# Mutants of a minibinder against ELMO domain-containing protein 1

The target was the ELMO domain of bovine ELMO domain-containing protein 1.

Target sequence: QHEEMLLKLWKFLKPNTPLESRISKQWCEIGFQGDDPKTDFRGMGLLGLYNLQYFAERDAAAAQQVLSDSLHPKCSKFSKAEWEKKRMDKAIGYSFAIVGINITDLAYNLLVSGALKTHFYNIAPEAPTLSHFQQTFCYLMHEFHKFWIEEDPMDIMEFNRVREKFRKRIIKQL

Starting binder: ESRKEDQERQAREMIRVNRRLARQVDNPEDKRDARRLARKAERFLRELEKRDDASDEQIDEEVELQLANEGIMQRVRRR

The two are predicted to dock like this:
């Protein structure tokens, strides 16, 4: 069943590129670290997969744009040649799927800490549902994308710093 | 604190809060729902305690419990 969700995720993000097999190096094209995406979800179980699939299905154009930008960073500090060298050396390990797992972790921690109570009270007058949680994920995913561009980091080695700065900004807004 | 330990702590708190809520509220539907959620959290906690470090696969269920709990709290608050 999670394999069906992985195949749907691929289809929504890469509609013009058939996936060769369930185990394939093609998964790196959407940000997974190896050829078997199951190994990348260990930090958040399947919640990360559910969130990524929801995002890609609900707004494929936005998800494809975030994916494209994550694979081709627009850091103004590097020439095109320097950027391509860093990509070849795998220095740009920022990835759509891994960011999705990290944003899932952020959303989860906001939920269990109670930080989303007021938000859910305002937008879900009867009861918050999984869809409301997934919409929170989509918002955070989009806002992180904007924040990453705004921060204009040197490379992916700054990911932990940018993520923590983003987390603090989000907590302050709530 | 490990993720499993945090999930156990959250489940215990959910059990405690909902058992108390079931005693305090007058509305029979709210009382019933609080009792049901406490039972779901008890089952969730028992499953967690069977494992050393397999908490990641239970995050989905914890999210569902947290959302259901918030729904009960919102409904009680609005009455």
């Amino acid at each position: 069943q999670h394999e069906e969700m992985l195949l749907k995720l691929w289809k929504f993000l890469k509609p013009n590129t058939p996936l060769e097999s369930r185990i394939s190096k093609q998964w790196c094209e959407i940000g997974f670290q190896g050829d078997d995406p199951k190994t990348d979800f260990r930090g958040m179980g399947l919640l990360g997969l559910y969130n990524l699939q929801y995002f890609a299905e609900r707004d494929a154009a936005a998800a494809q744009q975030v994916l494209s930008d994550s694979l081709h960073p627009k850091c103004s500090k590097f020439s095109k040649a320097e950027w391509e060298k860093k990509r070849m050396d795998k220095a740009i390990g920022y990835s759509f799927a891994i960011v999705g797992i990290n944003i899932t972790d952020l959303a989860y921690n906001l939920l269990v800490s109670g930080a989303l109570k007021t938000h859910f009270y305002n937008i879900a007058p009867e009861a918050p549902t999984l869809s409301h949680f997934q919409q929170t994920f989509c918002y955070l995913m989009h806002e992180f994308h904007k924040f990453w561009i705004e921060e204009d980091p040197m490379d992916i080695m700054e990911f932990n710093r940018v993520r923590e700065k983003f987390r603090k900004r989000i907590i302050k807004q709530l | 604190e490990s993720r499993k330990e945090d999930q156990e702590r959250q489940a215990r708190e959910m059990i405690r809060v909902n058992r108390r809520l079931a005693r305090q509220v007058d509305n029979p539907e709210d009382k019933r729902d609080a009792r049901r959620l406490a039972r779901k959290a008890e089952r969730f906690l028992r499953e967690l305690e069977k494992r050393d470090d397999a908490s990641d696969e239970q995050i989905d269920e914890e999210v569902e419990l947290q959302l259901a709990n918030e729904g009960i709290m919102q409904r009680v608050r609005r009455r």

All structures and rankings were predictions from modelled interfaces, not measurements.

1. The first mutant combined D56P and E70M in binder helix 3, where D56 had touched target G43 and E70 had lain against target K117 and P128. It ranked slightly better and became the incumbent. P56 met target G45, while M70 kept the glutamate's partners and added target L111 and F120. Methionine plausibly suited this largely nonpolar patch, although neither mutation was tested alone.

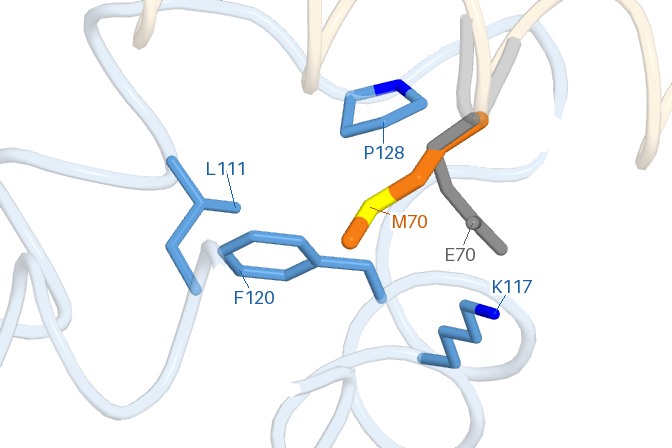
E70M beside target L111, K117, F120 and P128, with the old side chain gray, the new one orange and target residues blue. Throughout, dashed lines are the polar contacts of just the one model drawn; only those that persist from model to model count as bonds in the text.

2. P56Q and Q74L changed opposite ends of helix 3. P56 had touched target G45, and Q74 had hydrogen-bonded to the target backbone at Y121 and A124. The mutant ranked far worse. It could not be placed reliably, so its contacts were unknown. Leucine cannot reproduce glutamine's side-chain hydrogen bonds, which may have contributed.

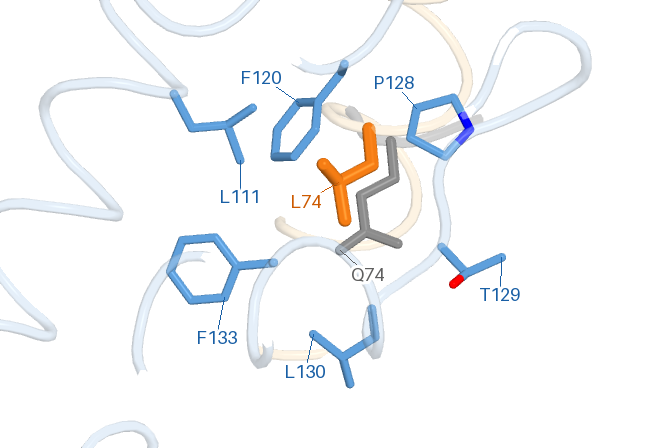
Q74L with target L111, F120, P128, T129, L130 and F133, the old binder superimposed on the new pose.

3. Q10V, in helix 1, and Q74R replaced glutamines that had hydrogen-bonded to the target backbone, the former at V112 and the latter at Y121 and A124. A far worse ranking followed. The modelled arrangement was too uncertain to interpret, though valine lacks a polar group and arginine may have been too long to replace glutamine.

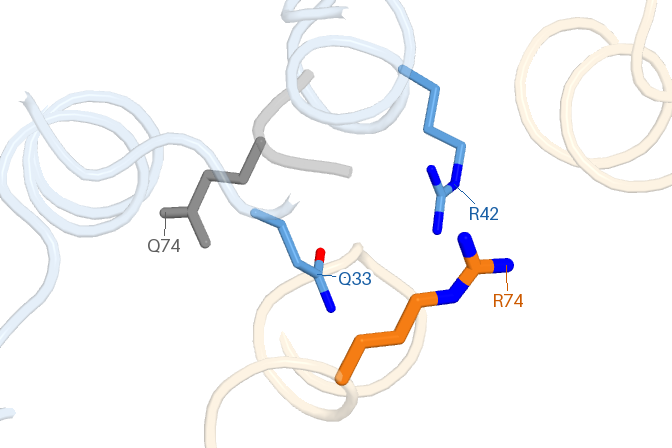
Q74R with target Q33 and R42, the old binder superimposed on the new pose.

4. Q74N and R78N shortened side chains near the end of helix 3 that had, between them, bonded to the backbone of target Y121, A124 and P125. This mutant probably ranked worse and was not retained. N74 now bonded to the backbone of target P125, and N78 to target Y121 itself. Asparagine may have lacked the reach to preserve the earlier network.

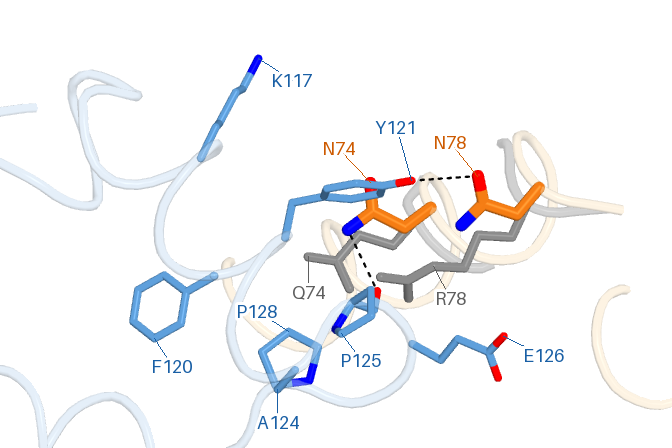
Q74N and R78N with target K117, F120, Y121, A124, P125, E126 and P128.

5. R3V in helix 1 accompanied Q66Y in helix 3. R3 had formed a salt bridge with target D105, and Q66 had rested on target L111 and V112. Together they ranked far worse. V3 made no lasting contact, while Y66 kept the glutamine's partners. Either the loss of a long, positive side chain or the added aromatic bulk could have been responsible.

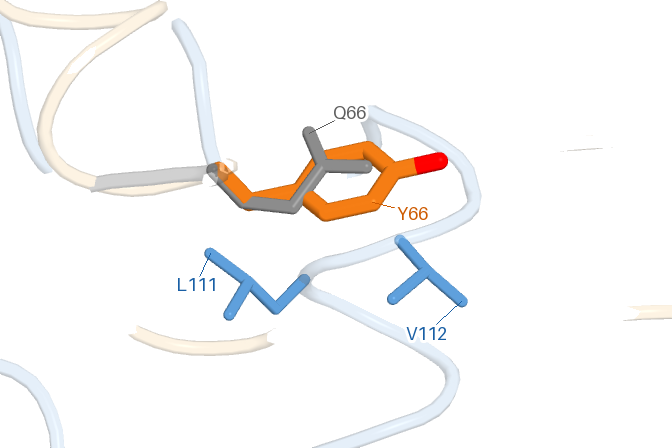
Q66Y beside target L111 and V112.

6. R3K altered the same partner of target D105, and D60I replaced a helix 3 aspartate that had bonded to the backbone of target L47. The pair ranked better and was carried forward. K3 lay against target Y108 without the salt bridge, and I60 contacted target L46, L47 and Y50. Exchanging a charge for a hydrocarbon beside these residues was a likely benefit, though inseparable from the effect of R3K.

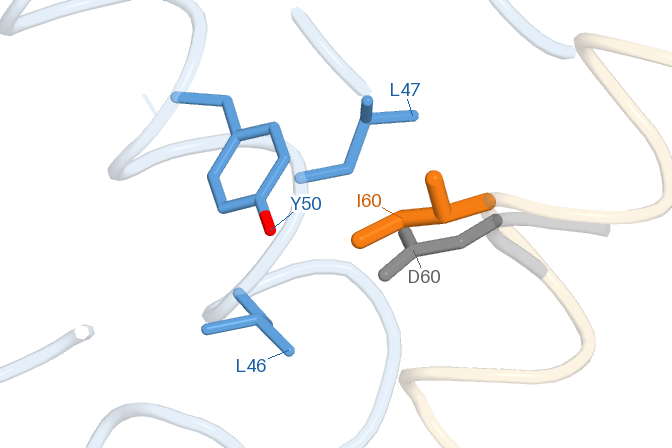
D60I beside target L46, L47 and Y50.

7. I60M and V63M introduced methionines where I60 had touched target L46, L47 and Y50, and V63 had touched target Y108, L111 and F133. Against the incumbent, this ranked far worse. Both positions kept their partners and M63 added target L47, so the contacts offered little explanation. Compact, branched side chains may have fitted more snugly than long, flexible ones.

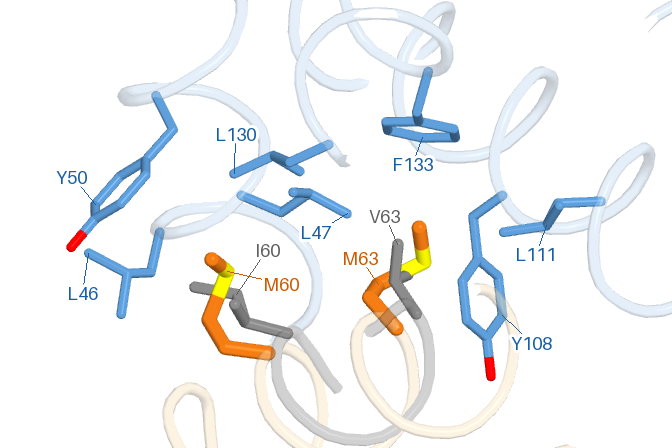
V63M and I60M with target L46, L47, Y50, Y108, L111, L130 and F133.

8. P56Y and E62V both lay in helix 3. P56 had by now contacted target R42 and L46, and E62 had hydrogen-bonded to target Y108. The result ranked far worse. The binder adopted a different pose, with Y56 among target L111, F120 and Y121, and V62 on target L130. The large ring, the lost hydrogen bond or both may have displaced it.

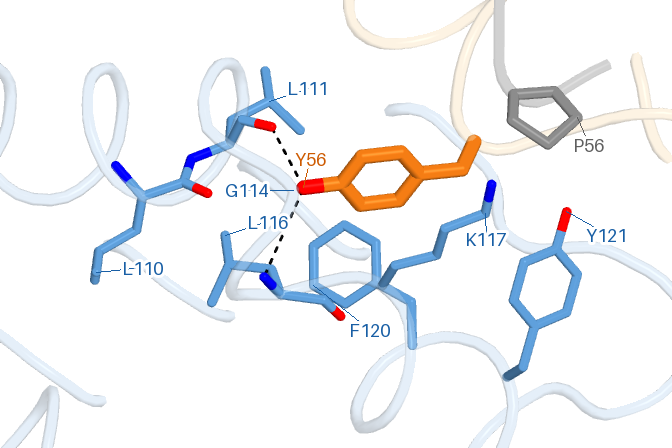
P56Y with target L110, L111, G114, L116, K117, F120 and Y121, the old binder superimposed on the new pose.

9. Q10Y and R78K replaced residues that had bonded to the target backbone at V112 and P125, respectively. The ranking was essentially unchanged, and the incumbent stayed. Y10 leaned on target V112, while K78 retained the backbone bond and also touched target Y121. Lysine apparently served much as arginine had.

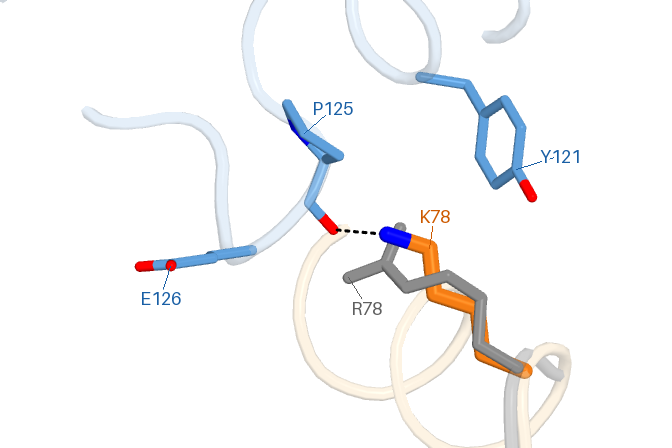
R78K beside target Y121, P125 and E126.

10. Q10R and R78Y revisited those partners of target V112 and P125. This mutant also ranked about level and was not adopted. R10 bonded to target Y108 and touched target V112, while Y78 rested on target Y121 without a backbone bond. The original bonds at both positions thus seemed replaceable.

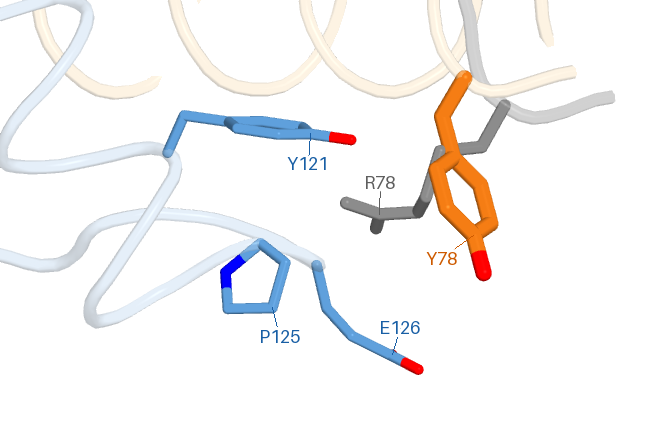
R78Y beside target Y121, P125 and E126.

11. P56L and I59F enlarged residues early in helix 3. P56 had touched target R42 and L46, and I59 had touched target G43, M44 and Y108. The mutant ranked worse. L56 reached target M5, L46, L47 and Y50, and F59 met target M44, L47 and Y108, but binder Q7 and Q10 lost their hydrogen bonds to the target. The extra bulk may have shifted helix 1.

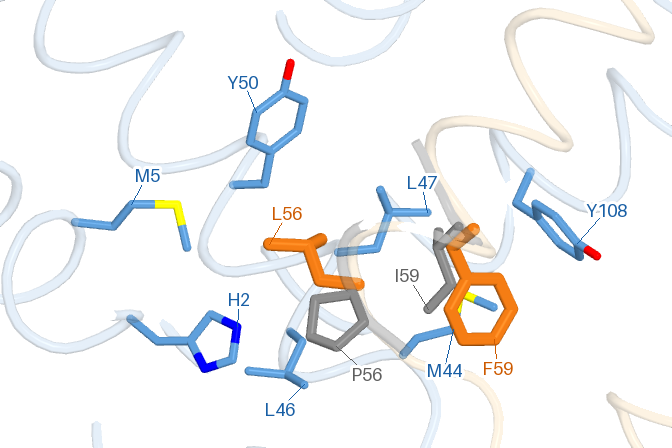
P56L and I59F with target H2, M5, M44, L46, L47, Y50 and Y108, the old binder superimposed on the new pose.

12. V63K was paired with R78F. V63 had sat against target Y108, L111 and F133, and R78 had bonded to the backbone of target P125. The combination ranked far worse, and no dependable pose emerged. Because position 78 had tolerated tyrosine, placing a charge in the hydrophobic site at position 63 was the likelier cause.

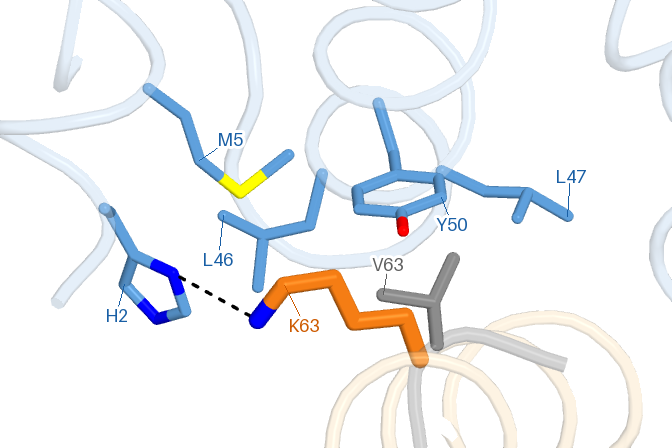
V63K with target H2, M5, L46, L47 and Y50, the old binder superimposed on the new pose.

13. P56S and V63I changed the proline beside target R42 and L46 and the valine beside target Y108, L111 and F133. The mutant ranked about the same, leaving the incumbent in place. S56 bonded to the backbone of target F41 and G43, and I63 added target L47 to the valine's partners. Keeping position 56 small and position 63 branched and nonpolar probably preserved the fit.

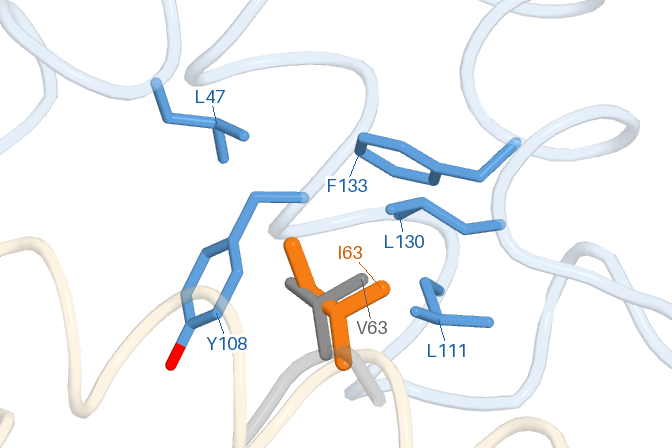
V63I with target L47, Y108, L111, L130 and F133.

14. D6V in helix 1 and D53E in a binder loop replaced residues with no persistent target contact. This mutant ranked better and became the incumbent. Neither new residue engaged the target steadily, so the contacts did not explain the gain. An effect on the binder's own fold was possible.

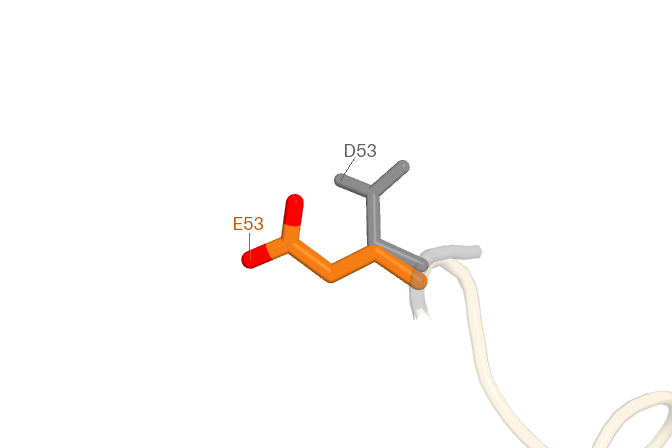
D53E, with no target residue near enough to be drawn.

15. I60F and M70I altered helix 3, where I60 had contacted target L46, L47 and Y50, and M70 had contacted target F120 and P128. The ranking hardly moved, and the incumbent was kept. F60 additionally reached target L130, while I70 touched target K117 and P128. Both sites may have accepted other hydrophobic shapes, or opposing effects may have cancelled.

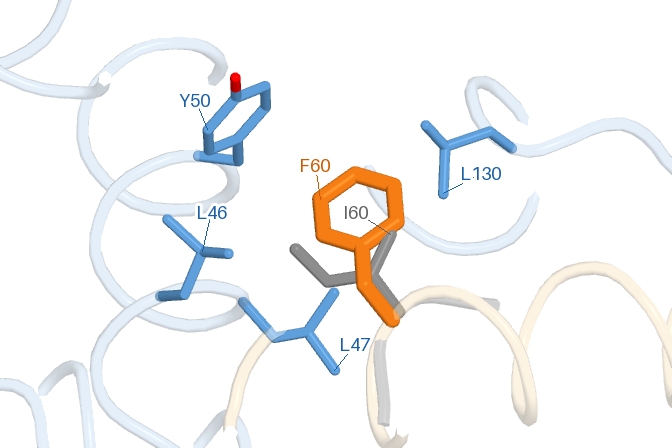
I60F with target L46, L47, Y50 and L130.

The best design was mutant 14, which carried R3K, D6V, D53E, D56P, D60I and E70M. It ranked far better than the start, and its interface was modelled with confidence.

Final binder: ESKKEVQERQAREMIRVNRRLARQVDNPEDKRDARRLARKAERFLRELEKRDEASPEQIIEEVELQLANMGIMQRVRRR

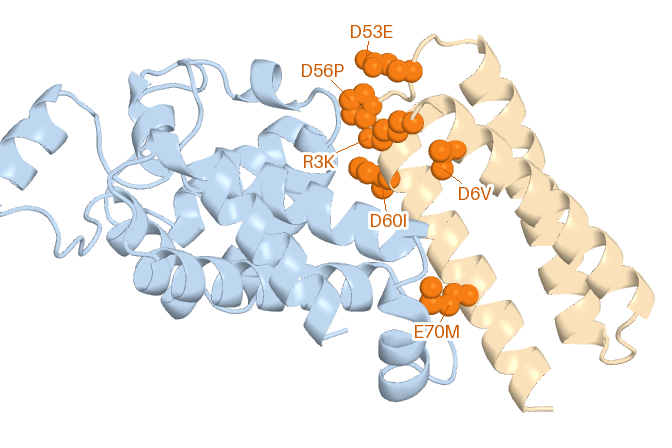
The final complex, with the target pale blue, the binder pale orange and side chains differing from the start as orange spheres.

The predictions favored a binder whose helix 3 presented a hydrophobic face: I59 against target M44 and Y108, isoleucine or phenylalanine at 60 against target L46, L47 and Y50, valine or isoleucine at 63 against target Y108, L111 and F133, and L67 and M70 against target F120 and P128. Polar residues complemented this face, with binder E62 bonding to target Y108 and binder Q74 to the target backbone at Y121, A124 and P125. Higher-ranking binders kept a small residue at 56 and a positive one at 3, whereas positions 10 and 78 tolerated variety.

Because mutations came in pairs, the cautions remained inferences. The predictions disfavored binders with lysine at 63, methionines at both 60 and 63, larger residues at 56, or a replacement for Q74, as well as the combinations containing I59F, E62V, or R3V with Q66Y.